The target was a short chain dehydrogenase from Gammaproteobacteria. Its modelled site lay in a mostly helical stretch near the C-terminus, where hydrophobic and charged side chains sit close together.

Target sequence: MKTVLITGGASGLGEALALHYAKQGCEVCIADLNSERGHKVVDSITKAGGAAFFLPCDITNEADIETLKQQLQSRWQKVDVLVNNAGVATGGALEFEDIEQWDWVLNINVLGMVRMCRAFVPLMKQHGGGKIVNIASQAGITPAPLMGSYNASKAAVVSFSETMHLELTHDNIHVSVACPGFFSTNLDESLRSKQPGVAKLVSKMLHTYSDITAAQVAEAIYQDSENFKFMTITHKDGRTAFRIKRWLPAMRYLAMMKKQLKNFRPRA

Starting minibinder, 78 residues: GPSYTLVFRRGNSDMFAPMEVTDADGNELRLTLAPFDNEDNDGVLFVFDGDDVVAAYNADAEEIEDTDEAVVFRVTLR

Predicted structure:
């Protein structure tokens, strides 16, 4: 039975991933700060006949990660899959995103993932391999205005994932990165913004995007990971945008983005 | 050159999503437009096979409608 550790597994995409991996016959550890939500996800999995448990973990705290690692070593002979999903969102124009906000989002979205990999990669090497699935965002590859620190954090996740993929393939550790667009989730609950109106705008975007569900996003990530694909872009418009970005010289791509922003601004 | 009318619905980001069209010979194409923010109405029309770009054409990309429901471009290949 494969063992799967999911950070941020108590809500949103993390919850959908936990449910999907359990449905595939995996035993899932949900590592999260929110014990109440985490236990509810465990209950849903076990009522459906799956295997799961919850362990509290703050990924910004190395002592918490060490405790998590020790507890998992007492239960599991190995961690087959590490899903680095825990993350937060920020918003605002540059002048509204102070350095404290930048430090906060980078510490969680980037360094949290780095701490998890530093703790668990040695274990995966000892046990003959594994998989690491890092959750970035469309924002990290085709960014838009008003989320600069979030976009930068997710671009760092993409670069980190590519680096780890290149370093760890010879150790039989497959590192992949997922870049989902917006879908209905609770990401806006973690959103920090000092600019009036930006939190409402992000919340509206999260709840009005209708093409894909969290469950469908999780299924696509799972399938691509099982097929050893490096990058999963779950949203059709996101795949198109990324292909165009790769095709065009940078200044022509930016000219296209500026035109798009003029045409699709909210009307009065 | 050939001309197309491309309609982009407001309220999502599907401007980059390929559109299914049928040419005069009955061939199915998957197209999208990258219009540029400049005074020349420049753009590139991309042709896709699946998610892969198989052709790209310089084009005139004239914005002919801008309504609460959609933005419409007349695209003329060069």

All structures and binding outcomes here were computed predictions, and none was measured in an experiment. Each candidate was made from the template, meaning the best design up to that point, and compared with it. Residues numbered above 200 belong to the target, and all others named belong to the binder.

## Candidate 1: Asn12Asp and Phe46Trp

Once Asn12Asp and Phe46Trp were introduced, the design became a weaker binder in the prediction, and the start remained the template. One mutation put a negative charge in a loop, and the other enlarged a ring on strand 4. Neither design could be placed reliably on the target, so contacts could not explain the difference.

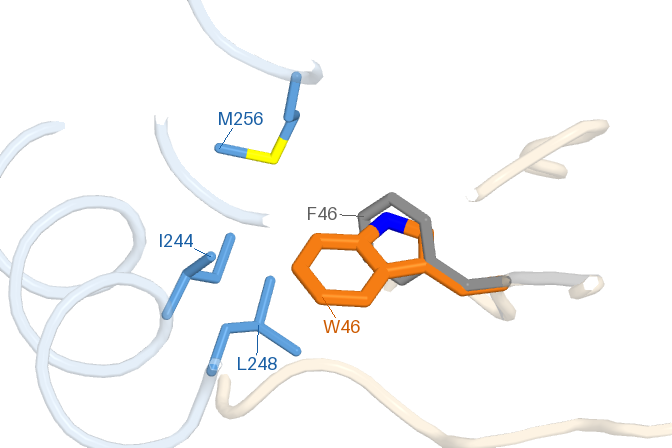
Phe46Trp with target Ile244, Leu248 and Met256, the old binder laid onto the new pose (old side chain gray, new one orange, target residues blue). The close-ups each come from a single predicted structure, whose polar contacts are dashed; only those that persist from model to model count as bonds in the text.

## Candidate 2: Asp14Ser

With Asp14Ser, binding was expected to increase, and this candidate became the template. The binder now took a defined position, with Ser14, in a loop, hydrogen bonding to target Asp237. An aspartate there would have faced another negative charge, so the small neutral hydroxyl probably replaced repulsion with a favorable contact.

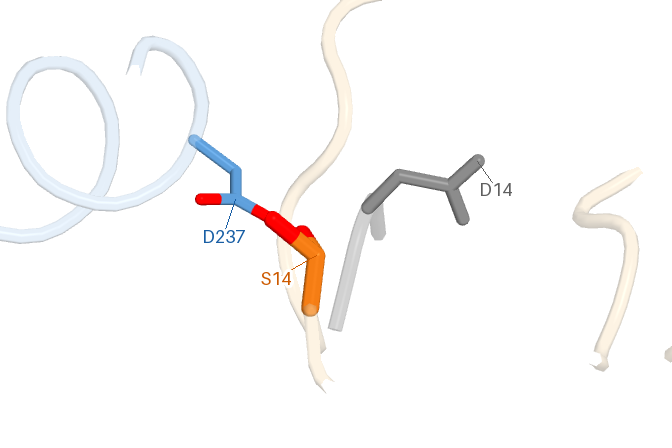
Asp14Ser with target Asp237.

## Candidate 3: Phe36Glu and Glu63Tyr

Taken together, Phe36Glu and Glu63Tyr were predicted to make binding far less tight, and both were dropped. In the template, loop residue Phe36 lay against target Leu248, Arg252, Ala255 and Met256, while Glu63 on strand 5 formed a salt bridge with Lys259 and a hydrogen bond with Asn263. The candidate had no dependable placement. Putting a carboxylate on a largely hydrophobic patch was a plausible cause, although losing the salt bridge may also have mattered.

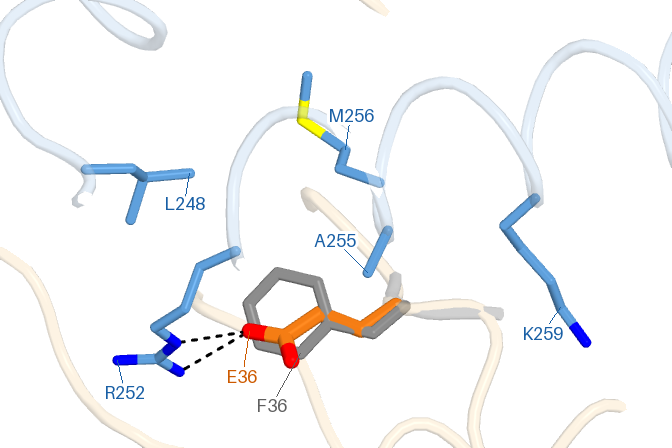
Phe36Glu with target Leu248, Arg252, Ala255, Met256 and Lys259.

## Candidate 4: Thr32Val and Val53Ile

Once Thr32Val and Val53Ile were introduced, the design became a far tighter binder in the model, and both were carried forward. Val32 on strand 3 kept the contact with target Thr240, with a methyl replacing a hydroxyl. On strand 5, the longer Ile53 retained Trp247 and also reached Arg243. Binder Met15 and Phe16 gained contacts with Asp237, as did Phe48 with Ile244. Better hydrophobic packing seemed to seat the binder more fully, though neither mutation was tested alone.

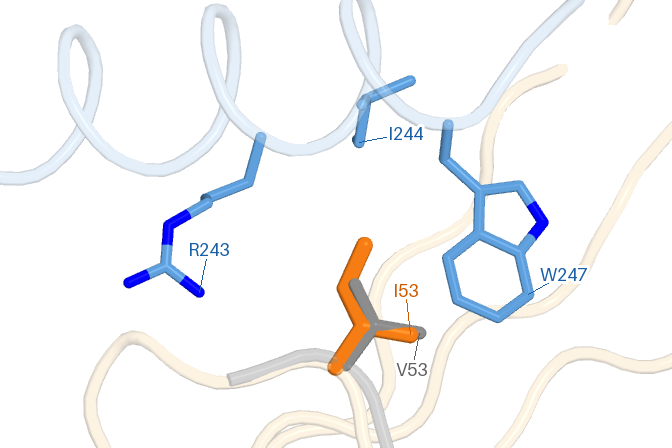
Val53Ile with target Arg243, Ile244 and Trp247.

## Candidate 5: Pro18Thr and Phe73Tyr

With Pro18Thr and Phe73Tyr, binding was expected to increase, and the pair joined the template. Position 18 on strand 2 had no persistent target contact before or after, and position 73 on strand 6 lost its packing against Lys259, so local contacts did not explain the gain. Elsewhere, binder Asn58 gained a hydrogen bond to Arg252 and Asp66 a salt bridge with Arg265, while Met15 shifted its packing to Asp237 and Arg10 lost its bond to Asn263.

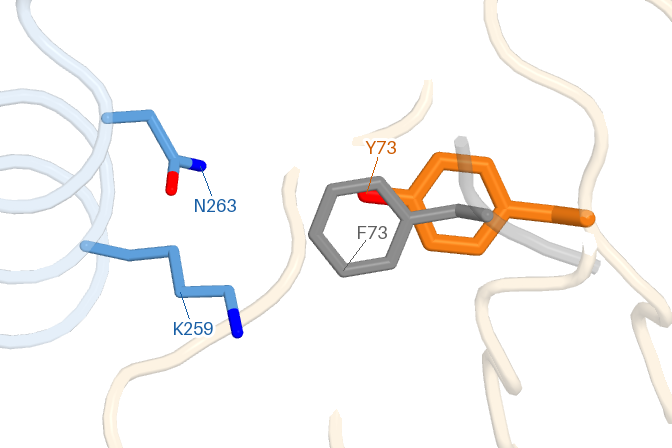
Phe73Tyr with target Lys259 and Asn263.

## Candidate 6: Phe16Asn and Val44Tyr

The candidate carrying Phe16Asn and Val44Tyr was predicted to bind less tightly than the template and was set aside. Loop residue Phe16 had covered target Asp237, Thr240, Ala241, Ile244 and Met256, whereas asparagine offered only a hydrogen bond to Gln260. On strand 4, Tyr44 rested on Trp247 and Leu248, where valine had merely grazed the target. The lost phenyl packing probably outweighed these additions, though the mutations were not separated.

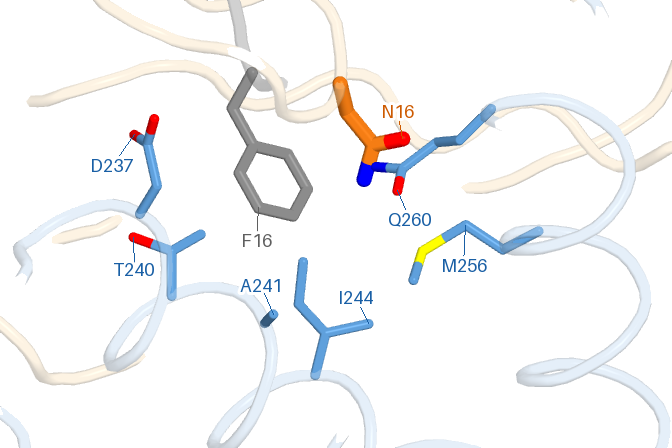
Phe16Asn with target Asp237, Thr240, Ala241, Ile244, Met256 and Gln260.

## Candidate 7: Ala34Lys

Once Ala34Lys was introduced on strand 3, predicted binding became weaker, and alanine stayed. Lysine preserved the contact with target Met256 and added a hydrogen bond to Gln260. However, binder Val32 left Thr240, and Arg78 came near the like-charged Arg252. The long, charged side chain may have disturbed a close fit that suited a methyl group.

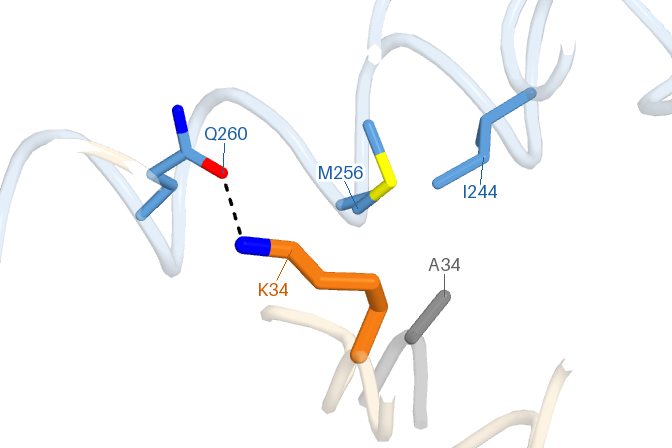
Ala34Lys with target Ile244, Met256 and Gln260.

## Candidate 8: Pro35Tyr

With Pro35Tyr, binding was expected to stay about level with the template, which was retained. Both residues lay against target Lys259 from strand 3, so the larger ring found no new partner. Elsewhere, hydrogen bonds to Asn263 and a salt bridge with Arg252 appeared, while salt bridges with Arg265 and a hydrogen bond to Arg252 disappeared. These exchanges may have roughly cancelled.

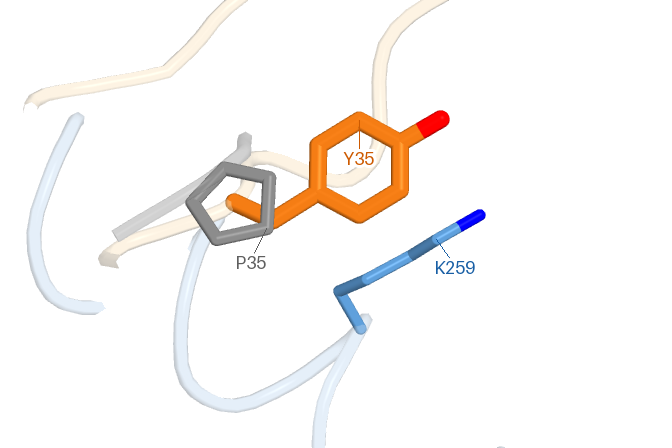
Pro35Tyr with target Lys259.

## Candidate 9: Asn12Tyr and Val44Tyr

The candidate carrying Asn12Tyr and Val44Tyr was predicted to bind about as tightly as the template, and neither mutation was kept. Position 12 remained marginal, brushing target Tyr209 and Arg267 instead of Asp211. Tyr44 again met Trp247 and Leu248, and binder Asn58 again lost its hydrogen bond to Arg252, suggesting a trade of contacts. The result also pointed, without proof, to Phe16Asn as the costly mutation in candidate 6.

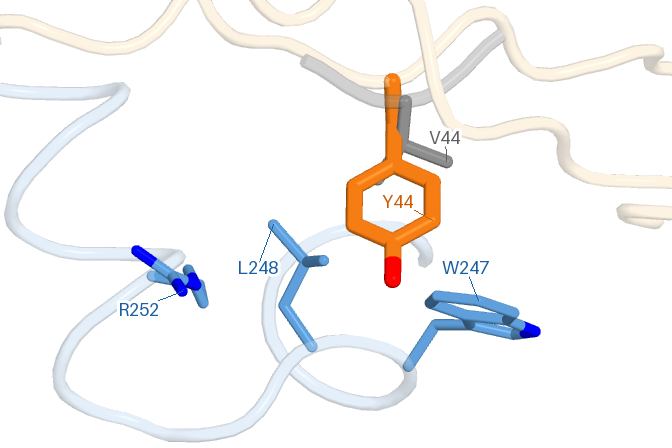
Val44Tyr with target Trp247, Leu248 and Arg252.

## Candidate 10: Ile53Tyr

Once Ile53Tyr was introduced, the design became a far weaker binder in the prediction, so isoleucine was retained. It had fitted against target Arg243, Ile244 and Trp247. Tyrosine engaged only Trp247, albeit with an added hydrogen bond, and binder Phe48 lost contact with Ile244. The long, flat ring probably fitted poorly in a space suited to a branched aliphatic side chain.

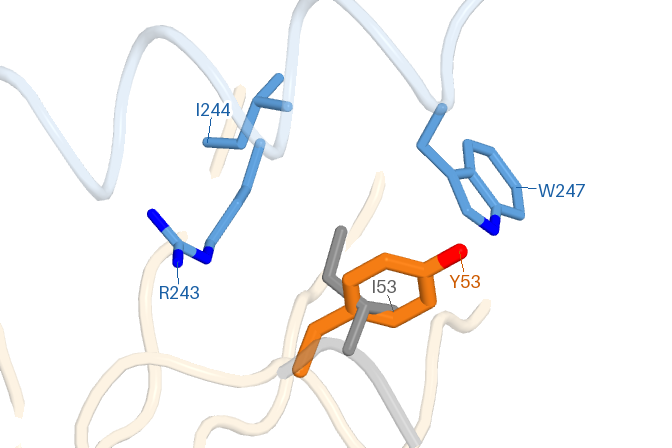
Ile53Tyr with target Arg243, Ile244 and Trp247.

## Candidate 11: Ala34Ile and Asp51Leu

With Ala34Ile and Asp51Leu, binding was expected to fall sharply, and the template stood. Leu51, in a loop, kept the packing against target Arg239 and the backbone hydrogen bond to Arg243, but could not form aspartate's salt bridge with Arg239. Ile34 reached Ile244 as well as Met256, yet binder Val32 left Thr240, as it had with Lys34. Crowding, the missing charge pair or both could have been responsible.

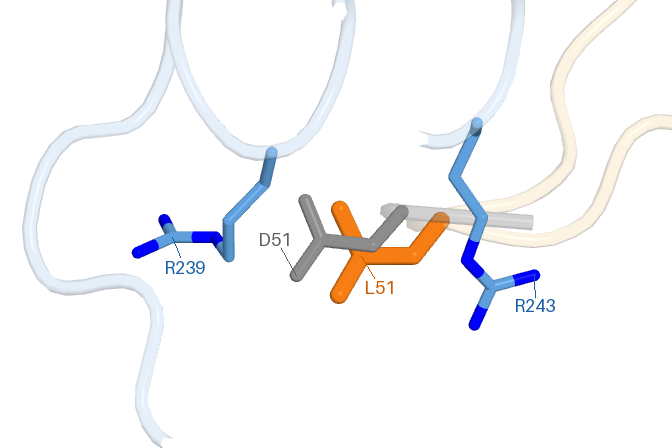
Asp51Leu with target Arg239 and Arg243.

## Candidate 12: Asn12Gly and Val71Ile

Taken together, Asn12Gly and Val71Ile were predicted to tighten binding, and this candidate became the template. Gly12 gave up a faint contact with target Asp211, while Ile71 on strand 6 reached Asn263, which valine had not. Binder Phe8 and Arg10 also engaged Asn263, and Met15 met Phe264. Glycine may have relaxed its loop and isoleucine may have filled a gap, but their shares were unresolved.

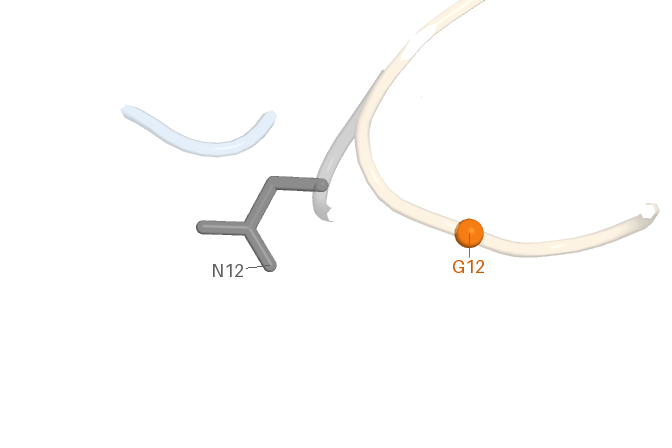
Asn12Gly, the old binder laid onto the new pose, with no target residue near enough to draw.

## Candidate 13: Arg30His and Tyr73Ser

Once Arg30His and Tyr73Ser were introduced, modelled binding became weaker, and both were discarded. Despite their like charges, Arg30 on strand 3 had lain against target Lys236, and it had also hydrogen bonded to Thr240. Histidine only skimmed Lys236. Ser73 lost the hydrogen bond that tyrosine made to Asn263 in this template, and Phe8 and Arg10 also let go of that residue. Both replacements seemed too short to maintain the contacts.

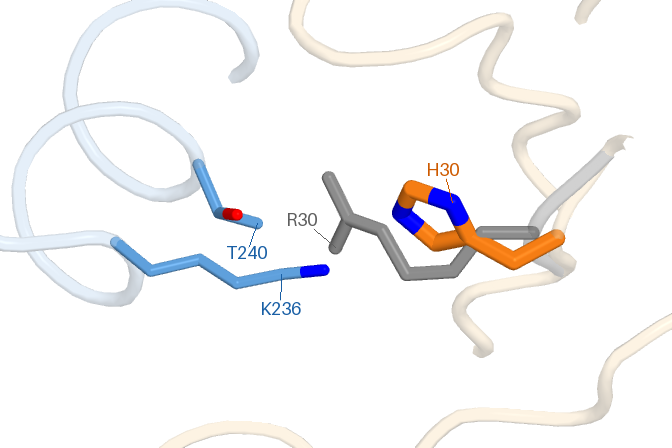
Arg30His with target Lys236 and Thr240.

## Candidate 14: Met15Val and Asp51Tyr

With Met15Val and Asp51Tyr, binding was expected to decrease, leaving the template unchanged. Loop residue Val15 still contacted target Asp237 and Phe264 but lost a backbone hydrogen bond to Gln260. Tyr51, like Leu51, kept its other contacts while forfeiting the salt bridge with Arg239. That repetition suggested the negative charge mattered, although each test included a second mutation.

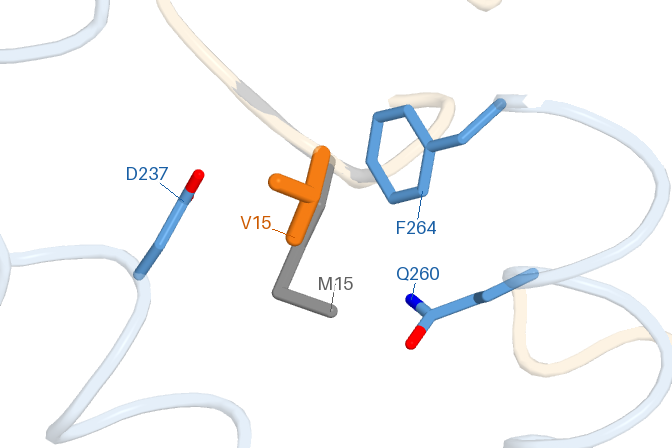
Met15Val with target Asp237, Gln260 and Phe264.

## Candidate 15: Phe46Tyr

Taken alone, Phe46Tyr was predicted to make binding far less tight, and it was rejected. Phenylalanine had sat against target Ile244, Trp247 and Leu248. Tyrosine lost Leu248, and binder Asn58 lost its bond to Arg252. This nonpolar patch probably offered neither room nor a partner for the hydroxyl, a reading compatible with the poorer result for tryptophan in the paired mutations of candidate 1.

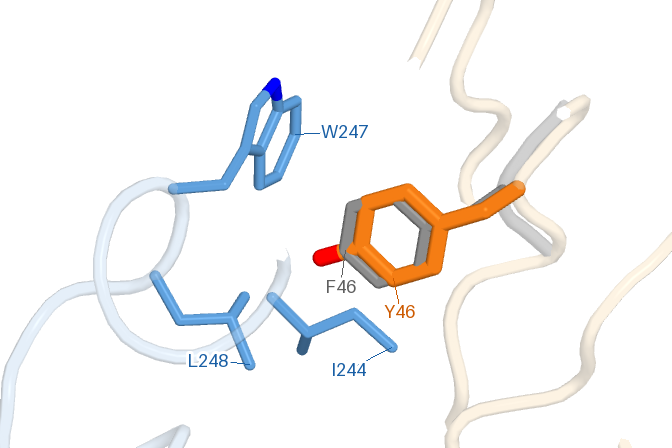
Phe46Tyr with target Ile244, Trp247 and Leu248.

## Candidate 16: Phe48Trp

Once Phe48Trp was introduced on strand 4, the design became a weaker binder in the model, and phenylalanine stayed. Both rings contacted target Thr240, Arg243 and Ile244, but with tryptophan, binder Val32 no longer touched Thr240. The bulkier indole gained no partner and may have held the neighboring strand away.

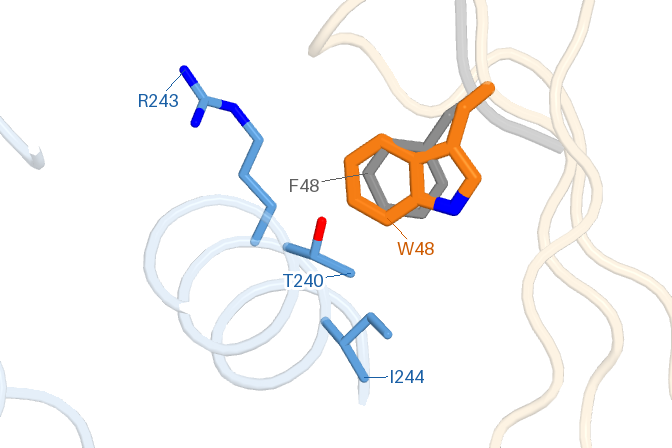
Phe48Trp with target Thr240, Arg243 and Ile244.

## The final design and the target's preferences

Candidate 12 was the best overall, with far stronger predicted binding than the start and a confidently modelled interface. It carried Asn12Gly, Asp14Ser, Pro18Thr, Thr32Val, Val53Ile, Val71Ile and Phe73Tyr.

Final sequence: GPSYTLVFRRGGSSMFATMEVTDADGNELRLVLAPFDNEDNDGVLFVFDGDDIVAAYNADAEEIEDTDEAIVYRVTLR

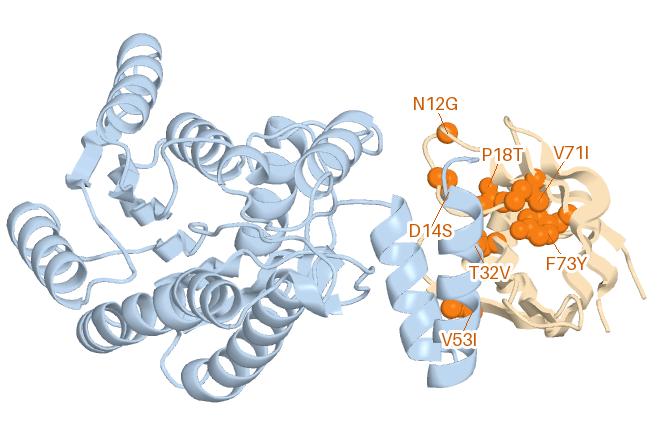
The final complex, with the target pale blue, the binder pale orange and side chains that differ from the start as orange spheres.

The predictions favored a closely fitted hydrophobic center, with binder Phe16, Phe36, Phe46, Phe48 and Ile53 covering the surface around target Ile244, Trp247, Leu248 and Met256. Single mutations supported phenylalanine at 46 and 48, isoleucine over tyrosine at 53, and alanine over lysine at 34. Support for Phe16, Phe36 and Val32 came from paired mutations.

Around that center, the predictions favored a small neutral hydrogen bonding residue at binder position 14, facing target Asp237. Less directly, they favored an acid at 51 for Arg239, a long arginine at 30 to reach Thr240, and Ile71 and Tyr73 beside Asn263. Positions 12, 35 and 44 appeared more tolerant.

The changes to avoid, by these predictions, were a negative charge facing Asp237, polar groups replacing the central phenyl rings, and extra bulk at 34, 46 or 48 or a tyrosine at 53. In the modelled center, a new hydrogen bond did not appear to repay lost packing.